# Side-chain requirements for a minibinder against HybE

The target is the [NiFe]-hydrogenase assembly chaperone HybE.

Target sequence: MIDAQADGGSDIGPAPGPTAAGDADPGARLVALWRGVAARMADLPIYNPRLDVHTTAFRRHGAWRIGVVTTPWFMNVVAVPDAVEALPPAGHEVAIELPDGVLDAIAADLDGFGRLAMASLFSPMDDFADAEATMAVGEAALEELLAPPPPPPKPAMAVAVDRRALLFGRRPEARP

Starting minibinder sequence: KRWKFETQITEEQIREAFENFMEKDGLSLEEAKAEIYQIFAGQGHSKEMDKMIDKVAEEVEKEQ

The predicted pose of the binder on its target:
């Protein structure tokens, strides 16, 4: 109750947390923040006026919610941690384990949002002709990053040459 | 597999940003530098980006 001093207390923008849908999806908050930045830089040569600010849906992977954020000057993978205290300080490297590999990202403190990890897919965005193209690329990138590893191809002889099964009585296939 | 994506922002693009803020928006060098830091530093780049911004700022200062 210390907010008697102001006309609404101290809620300076949306706090993380009790967003009913969104404990899971930070995208709307990130769009709002980056649209504010975009308004300040629309006159810069690096700003691609054919584009807008948008995101993919954010998808959960372990302790991360991962999406792609697109603006007129960058496209980034953005990974929002369940626990910000697990991240190093801003500017430090973060290795994010993904289903088929590791993403090298950088911790960042985003004013009005908190600490997250980001990796630059494109910066600048001069090669994109319209926002629809950026949506397609962002979705494809997220799909690739979160795809499970493909099953290994089965060599034609994999069953016949499992030497461990022969030596130790184990077989990798068919059980009676 | 390891994905490591690198920014393609160049020193020339940073210089263009300085020129735009200073010439078109009337910002001082320090005001322009602060805006450029806000635009680029929090977007998943490393300390190398910050060094590049500082380098360009010094070059611009010398050209006054």
């Amino acid at each position: 109750m210390i907010d008697a001093q102001a006309d609404g207390g101290s809620d300076i923008g949306p706090a993380p947390g009790p967003t009913a849908a969104g404990d899971a999806d930070p995208g709307a908050r990130l769009v709002a923040l980056w649209r504010g930045v975009a308004a300040r830089m629309a006159d810069l040569p690096i700003y691609n006026p054919r584009l807008d600010v948008h995101t993919t849906a954010f998808r959960r992977h372990g302790a991360w919610r991962i999406g792609v954020v697109t603006t007129p000057w960058f496209m980034n993978v953005v990974a929002v941690p369940d626990a910000v205290e697990a991240l190093p300080p801003a500017g430090h490297e973060v290795a994010i384990e993904l289903p088929d590999g590791v993403l090298d990202a950088i911790a960042a403190d985003l004013d009005g949002f908190g600490r997250l990890a980001m990796a630059s897919l494109f910066s600048p965005m001069d090669d994109f002709a319209d926002a629809e193209a950026t949506m397609a690329v962002g979705e494809a990138a997220l799909e690739e990053l979160l795809a499970p590893p493909p099953p290994p191809p089965k060599p034609a002889m994999a069953v016949a040459v499992d030497r461990r099964a022969l030596l130790f009585g184990r077989r990798p296939e068919a059980r009676p | 597999k390891r994905w490591k994506f690198e920014t393609q922002i160049t020193e020339e693009q940073i210089r263009e940003a300085f020129e735009n803020f200073m010439e078109k928006d009337g910002l001082s060098l320090e005001e322009a530098k602060a805006e450029i830091y806000q635009i680029f530093a929090g977007q998943g780049h490393s300390k190398e980006m910050d060094k590049m911004i500082d380098k360009v700022a010094e070059e611009v200062e010398k050209e006054q």

All structures and changes in binding reported here are predicted by computation, not measured.

## The binder's first strand and its loops

The first variant is Arg2Phe+Trp3Val. Binder Arg2 forms a salt bridge with target Asp104, while Trp3 lies against target Leu98, Leu103 and Leu145, hydrogen-bonds to Glu144 and pairs its backbone with Val102 and Asp104. Due to these mutations, the predicted interaction is undermined, and the starting sequence remains the working design. The variant cannot be placed reliably on the target, so its contacts are unknown. Losing the charge pair, the large ring or both could be responsible.

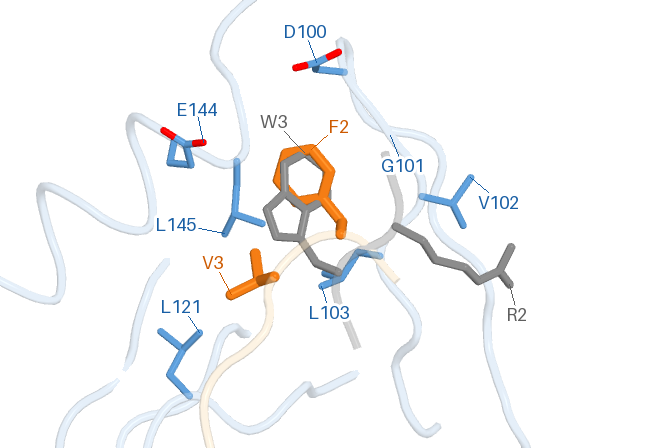
Arg2Phe+Trp3Val near target Val102, Leu103, Glu144 and Leu145, with old side chains in gray, new ones in orange and target residues in blue. Each close-up shows one of several predicted models, with close polar atoms joined by dashes; some don't hold up in repeat predictions, and the text doesn't count them.

Ile9Val shortens a binder loop residue that contacts target Ile46, Ser123 and Pro124 and forms a backbone hydrogen bond with Ser123. In this variant, the binder's modelled hold on the target is essentially unchanged, and isoleucine stays. Valine only grazes Ile46 and Ser123, and binder Gln13 loses contact with Pro124. A smaller nonpolar side chain appears adequate here.

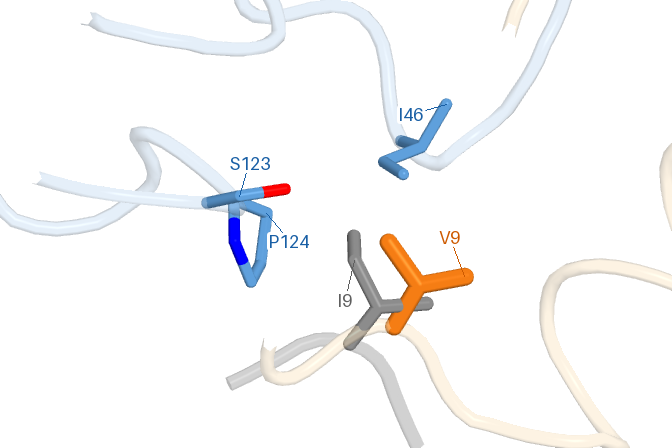
Ile9Val with target Ile46, Ser123 and Pro124.

Thr7Ser+His45Val alters two binder loop residues: Thr7 hydrogen-bonds to the backbone of target Ser123, and His45 brushes target Ile106. The variant is predicted to gain affinity and becomes the working design. Both new residues make only marginal contact, Ser7 with target Ser120 and Ser123, and Val45 with Gly91, Ile106 and Ala107. Elsewhere, binder Ala17 meets target Leu44 and Ile39 gains a backbone hydrogen bond to Trp73, while the Trp3 bond to Glu144 and the Gln13 contact with Pro124 disappear. The binder may settle differently, but neither mutation can be credited alone.

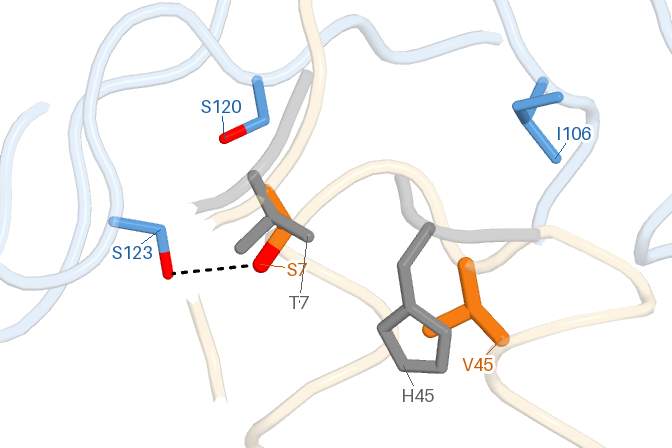
Thr7Ser+His45Val with target Ile106, Ser120 and Ser123.

## The first helix and the amino-terminal segment

Gln13His falls in the binder's first helix, where glutamine now rests against target Ile46. The mutation is classed as affinity-enhancing in the prediction and is carried forward. Histidine keeps the Ile46 contact and also reaches Pro124. Its flat ring plausibly spans these nonpolar residues, which belong to separate target loops, better than a flexible amide does.

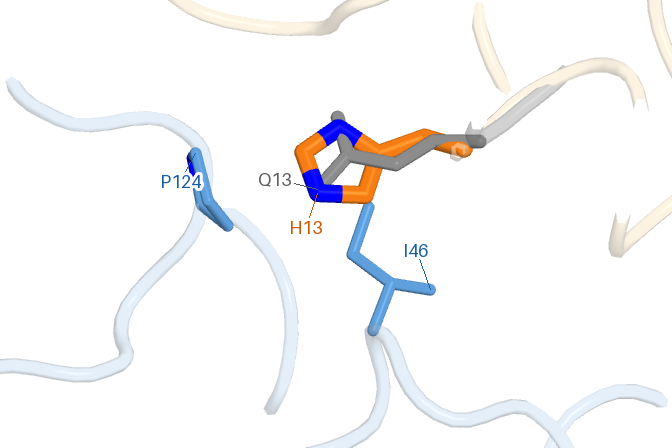
Gln13His with target Ile46 and Pro124.

Gln8Asn shortens a binder loop residue whose backbone hydrogen-bonds to that of target Ser123. The computed interaction is undisturbed by the mutation, which is not adopted. Asparagine makes the same bond, as expected of a contact that does not involve the side chain.

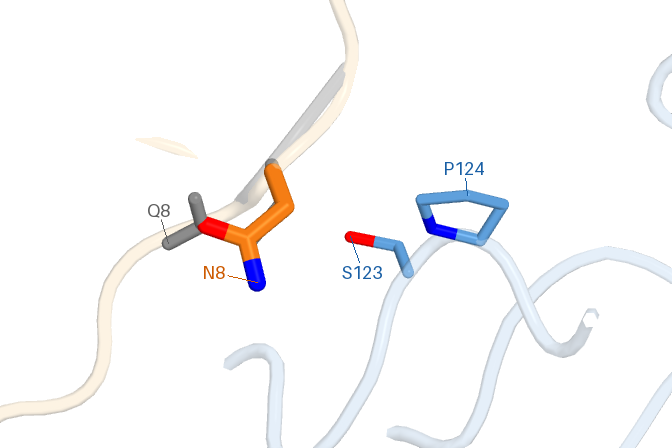
Gln8Asn with target Ser123 and Pro124.

Lys1Glu reverses the charge of a binder residue that forms a salt bridge with target Glu144 and pairs its backbone with Val102. The variant's predicted hold on the target is about the same, so lysine is retained. Glu1 loses the salt bridge but keeps the pairing and extends it to Asp100, while binder Gln43 gains a hydrogen bond to target Ser120. Either the terminal salt bridge contributes little or the new bonds compensate for it.

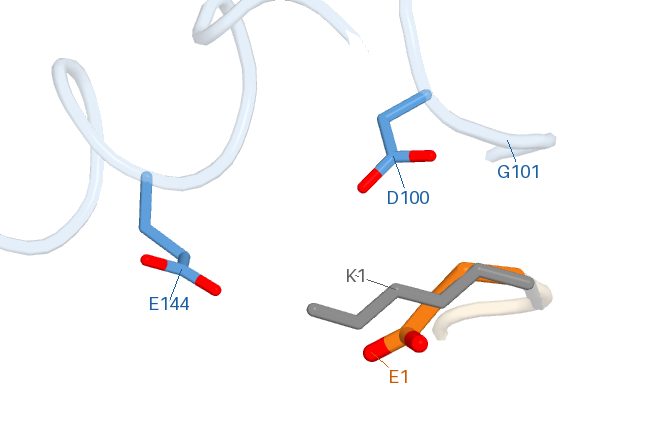
Lys1Glu with target Asp100, Gly101 and Glu144.

His13Val replaces the binder ring lying across target Ile46 and Pro124. This variant is expected to lose affinity, and histidine stays. Valine touches only Ile46, and a salt bridge between binder Lys24 and target Asp43 is also lost. Since both glutamine and valine miss Pro124 in this setting, reach probably matters more than hydrophobicity alone.

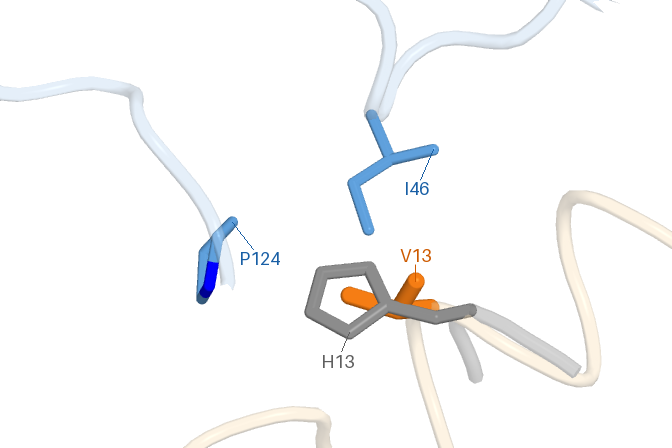
His13Val with target Ile46 and Pro124.

Trp3Arg+Gln38Asn combines mutations in the binder's strand and second helix. Trp3 covers target Leu98, Asp100 through Leu103, and Leu145, whereas Gln38 only skims target Trp34 and Asp111. The pair is predicted to be strongly affinity-reducing and is discarded. Arg3 preserves the strand pairing and hydrogen-bonds to the Asp100 backbone, but of the leucines it contacts only Leu103. Asn38 has no persistent partner. The salt bridges of binder Lys1 and Lys24 vanish, although Ile9 and Asn20 gain contacts. A charge replacing the ring on a leucine-rich surface is the likelier cause, though it is not tested alone.

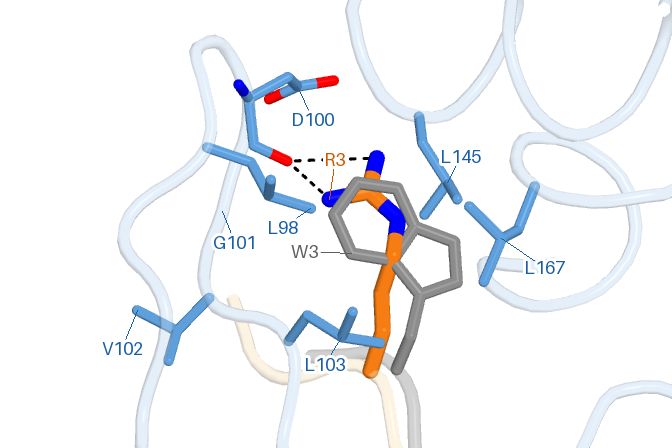
The Trp3Arg mutation with target Leu98, Val102, Leu103 and Leu145.

Ala17Phe enlarges a residue of the binder's first helix that sits against target Leu44. Due to this mutation, the modelled interaction is severely undermined, and alanine is kept. Phenylalanine touches Met41 and Ile46 as well as Leu44, but binder His13 loses Ile46 and Lys24 loses its salt bridge with Asp43. The ring suits these nonpolar partners chemically, yet it probably lacks room and displaces the helix.

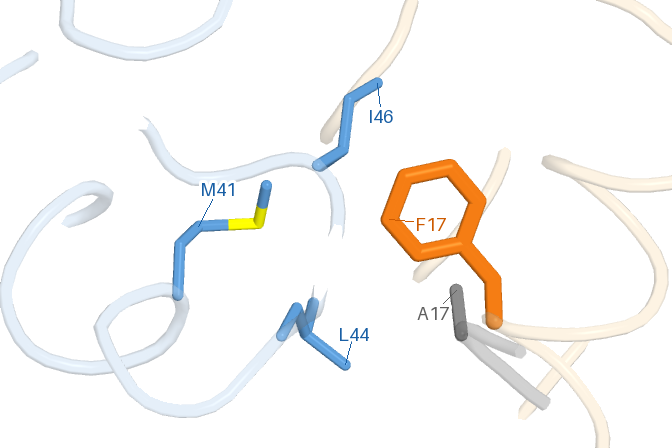
Ala17Phe with target Met41, Leu44 and Ile46.

## The second helix and the interface margins

Glu35Phe+Phe40Leu changes the binder's second helix, where Glu35 forms a salt bridge with target Arg40 and Phe40 contacts target Ile46. The predicted hold on the target is little changed, and neither mutation is adopted. Phe35 lies against Arg40, Leu40 makes no lasting contact, and the bridge from binder Lys24 to Asp43 is again absent. Aromatic rings can interact favorably with arginine, which may offset the losses, although the two mutations cannot be separated.

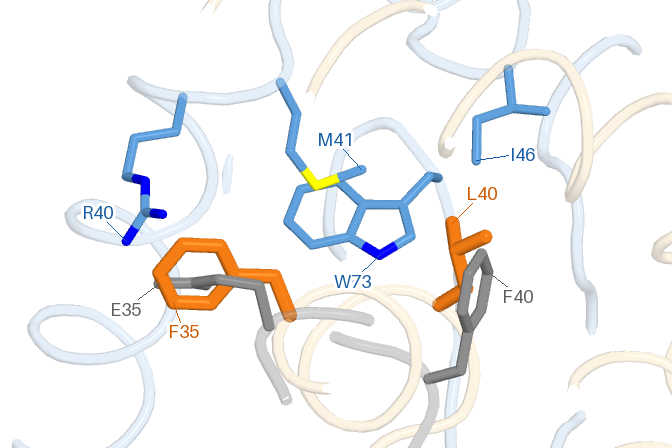
Glu35Phe+Phe40Leu with target Arg40, Met41, Ile46 and Trp73.

Val45Ile lengthens a binder loop residue that makes only glancing contact with target Ile106. The variant is expected to keep the affinity of the working design, which retains valine. Isoleucine merely brushes Gly91 and Ile106, suggesting that the position is too peripheral for an extra carbon to matter.

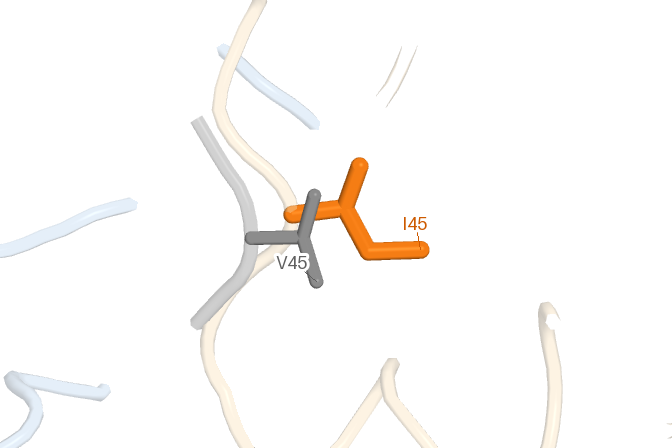
Val45Ile, with no target residue near enough to be drawn.

Glu6Leu removes a charge from the loop after the binder's strand, where glutamate lightly touches target Ser120. The prediction marks it as affinity-reducing, and it is set aside. Leucine finds no stable partner on the target. The contacts do not explain this result, though an exposed loop may favor a polar residue.

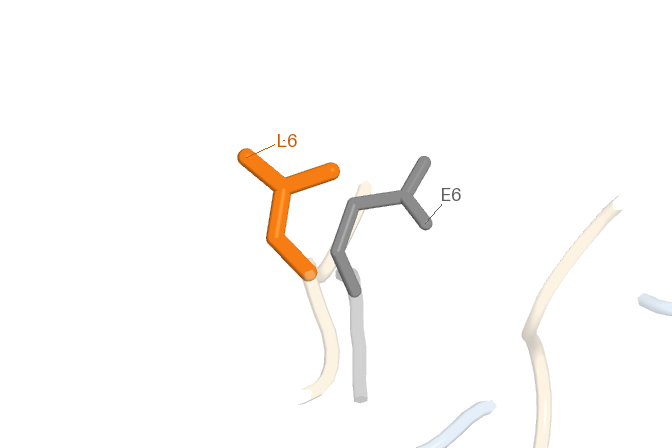
Glu6Leu, with no target residue near enough to be drawn.

## The first helix opposite target Arg40 to Pro45

Asn20Lys places a positive charge in the binder's first helix, where asparagine contacts target Leu44. Due to the mutation, the computed interaction is reinforced, and Lys20 enters the working design. Lysine lies along Asp43 and Leu44, forms a salt bridge with Asp43 and hydrogen-bonds to the backbone of Arg40. Its long aliphatic stem and terminal amine seem well matched to a site with a leucine beside an acid.

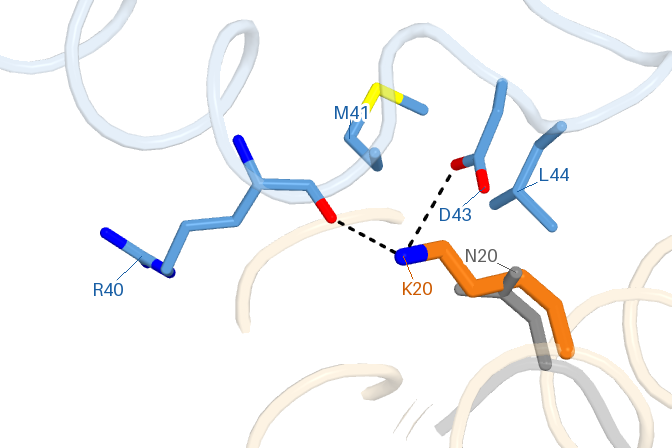
Asn20Lys with target Arg40, Met41, Asp43 and Leu44.

Lys20Gln exchanges that binder lysine, with its links to target Arg40, Asp43 and Leu44, for a neutral amide. In this variant, the predicted hold on the target is much weaker, so lysine remains. Glutamine keeps only the Leu44 contact, and binder Glu35 no longer lies closely against Arg40. With both amides inferior to lysine, the charged tip is probably what the site rewards.

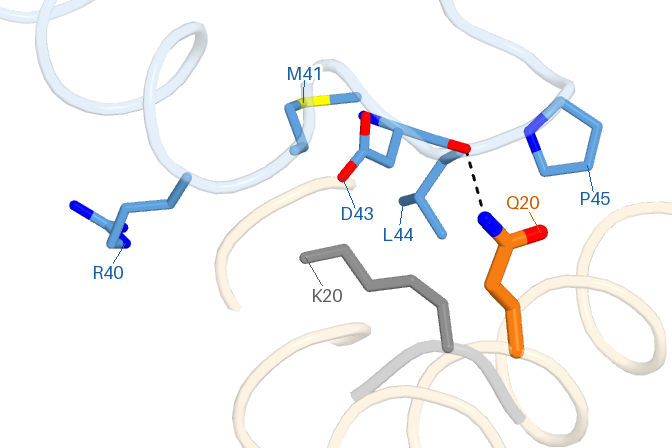
Lys20Gln with target Arg40, Asp43, Leu44 and Pro45.

Glu16Gln neutralizes a residue of the same binder helix that leans on target Pro45. The variant should, by the prediction, keep the affinity of the working design, and it is not carried forward. Glutamine contacts Pro45 just as glutamate does, so shape appears to count for more than charge against the proline ring.

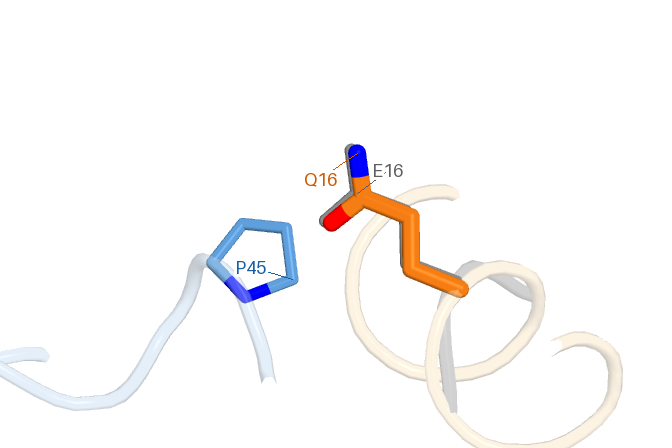
Glu16Gln with target Pro45.

## Contacts at target Ser123, Arg40 and the leucine patch

Ile9Arg introduces a long, charged side chain where binder Ile9 contacts target Ser123. The mutation is computed to be strongly affinity-reducing and is rejected. Arginine makes no sustained contact, and the hydrogen bond from binder Trp3 to target Glu144, which appears in this working design, is lost. Because valine is tolerated earlier despite sparse contact, the likely problem is charge or bulk near target Ile46 and Pro124.

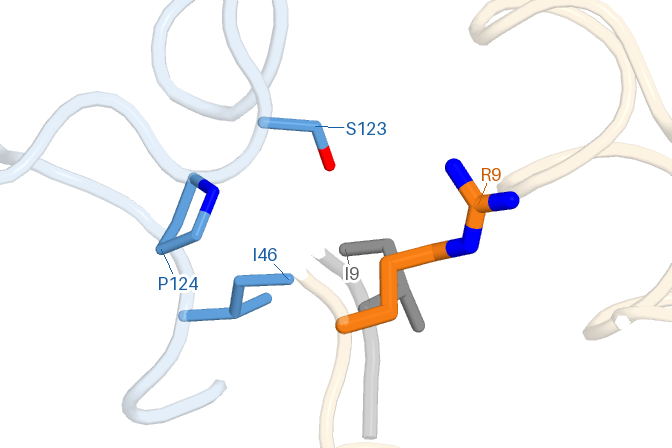
Ile9Arg with target Ile46, Ser123 and Pro124.

Gln8Asn recurs, now in the design containing Lys20, where binder Gln8 still pairs with the backbone of target Ser123. The modelled interaction is again undisturbed, and glutamine stays. Asparagine preserves the bond, supporting a role for the main chain at this position.

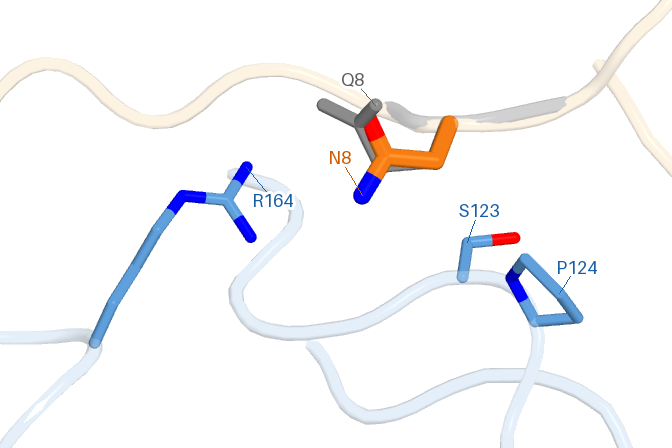
Gln8Asn with target Ser123, Pro124 and Arg164.

Glu35Lys reverses the charge of the binder residue that lies against target Arg40 and forms a salt bridge with it. The variant's predicted hold on the target is far weaker, and glutamate is kept. Lysine still touches Arg40, bringing two positive charges together, and a new bridge from binder Lys1 to target Asp100 does not compensate. Since the earlier variant containing Phe35 loses the Arg40 bridge without evident cost, repulsion is the more probable explanation.

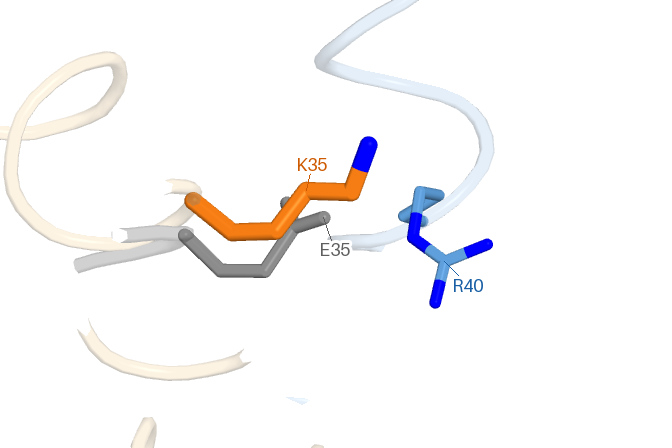
Glu35Lys with target Arg40.

Trp3Tyr substitutes a smaller aromatic for the binder residue that covers target Leu98, Leu103 and Leu145 and hydrogen-bonds to Glu144. The variant is predicted to keep about the same affinity, and tryptophan remains. Tyrosine gives up packing against Asp100 through Val102 but preserves the leucine contacts, the strand pairing and the Glu144 bond. Set beside the valine and arginine variants, each of which carries a second mutation, this suggests that an aromatic ring is the important feature.

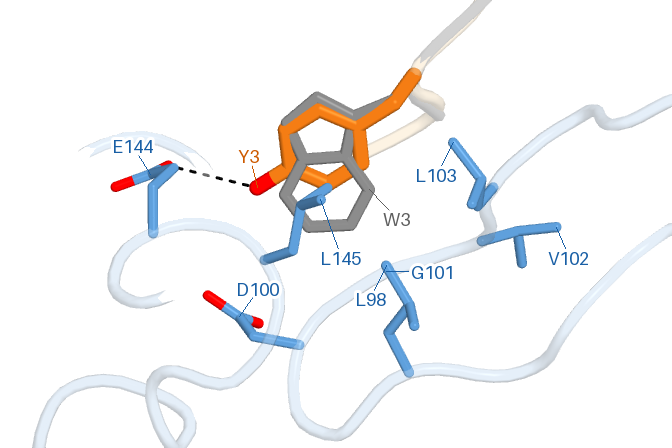
Trp3Tyr with target Leu98, Leu103, Glu144 and Leu145.

## The assembled interface

The best design overall carries Thr7Ser+Gln13His+Asn20Lys+His45Val. It is predicted to bind far better than the starting design, and its interface is modelled with confidence.

Final sequence: KRWKFESQITEEHIREAFEKFMEKDGLSLEEAKAEIYQIFAGQGVSKEMDKMIDKVAEEVEKEQ

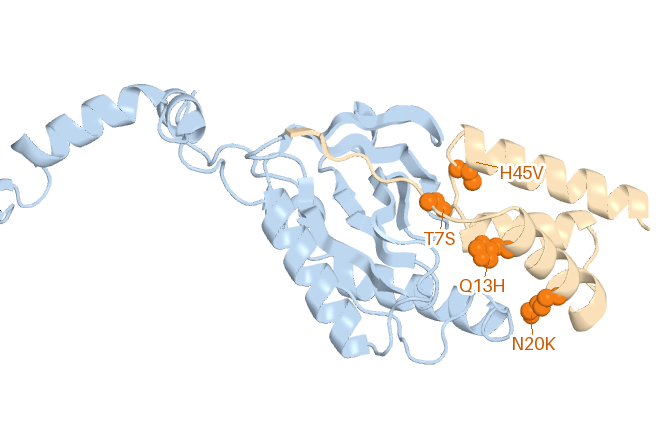
The whole final complex, with the target in pale blue, the binder in pale orange and side chains that differ from the start as orange spheres.

The predictions favor a binder strand that pairs with target Val102 and Asp104 and presents tryptophan or tyrosine at position 3 to Leu98, Leu103 and Leu145. In the following loop, binder position 8 binds target Ser123 through its backbone, position 9 suits a compact nonpolar residue, and position 6 does better with glutamate than leucine.

In the binder's first helix, the favored residues are histidine at 13 to span target Ile46 and Pro124, a small alanine at 17 against Leu44, and lysine at 20 to engage Asp43 and the Arg40 backbone. In the second helix, glutamate at 35 complements target Arg40, and an aromatic may also serve. Binder positions 1, 8, 16 and 45 tolerate the substitutions examined.

The predictions argue against arginine at binder position 9 and probably at 3, valine at 13, bulk at 17, a neutral amide at 20, and a positive charge at 35 facing target Arg40.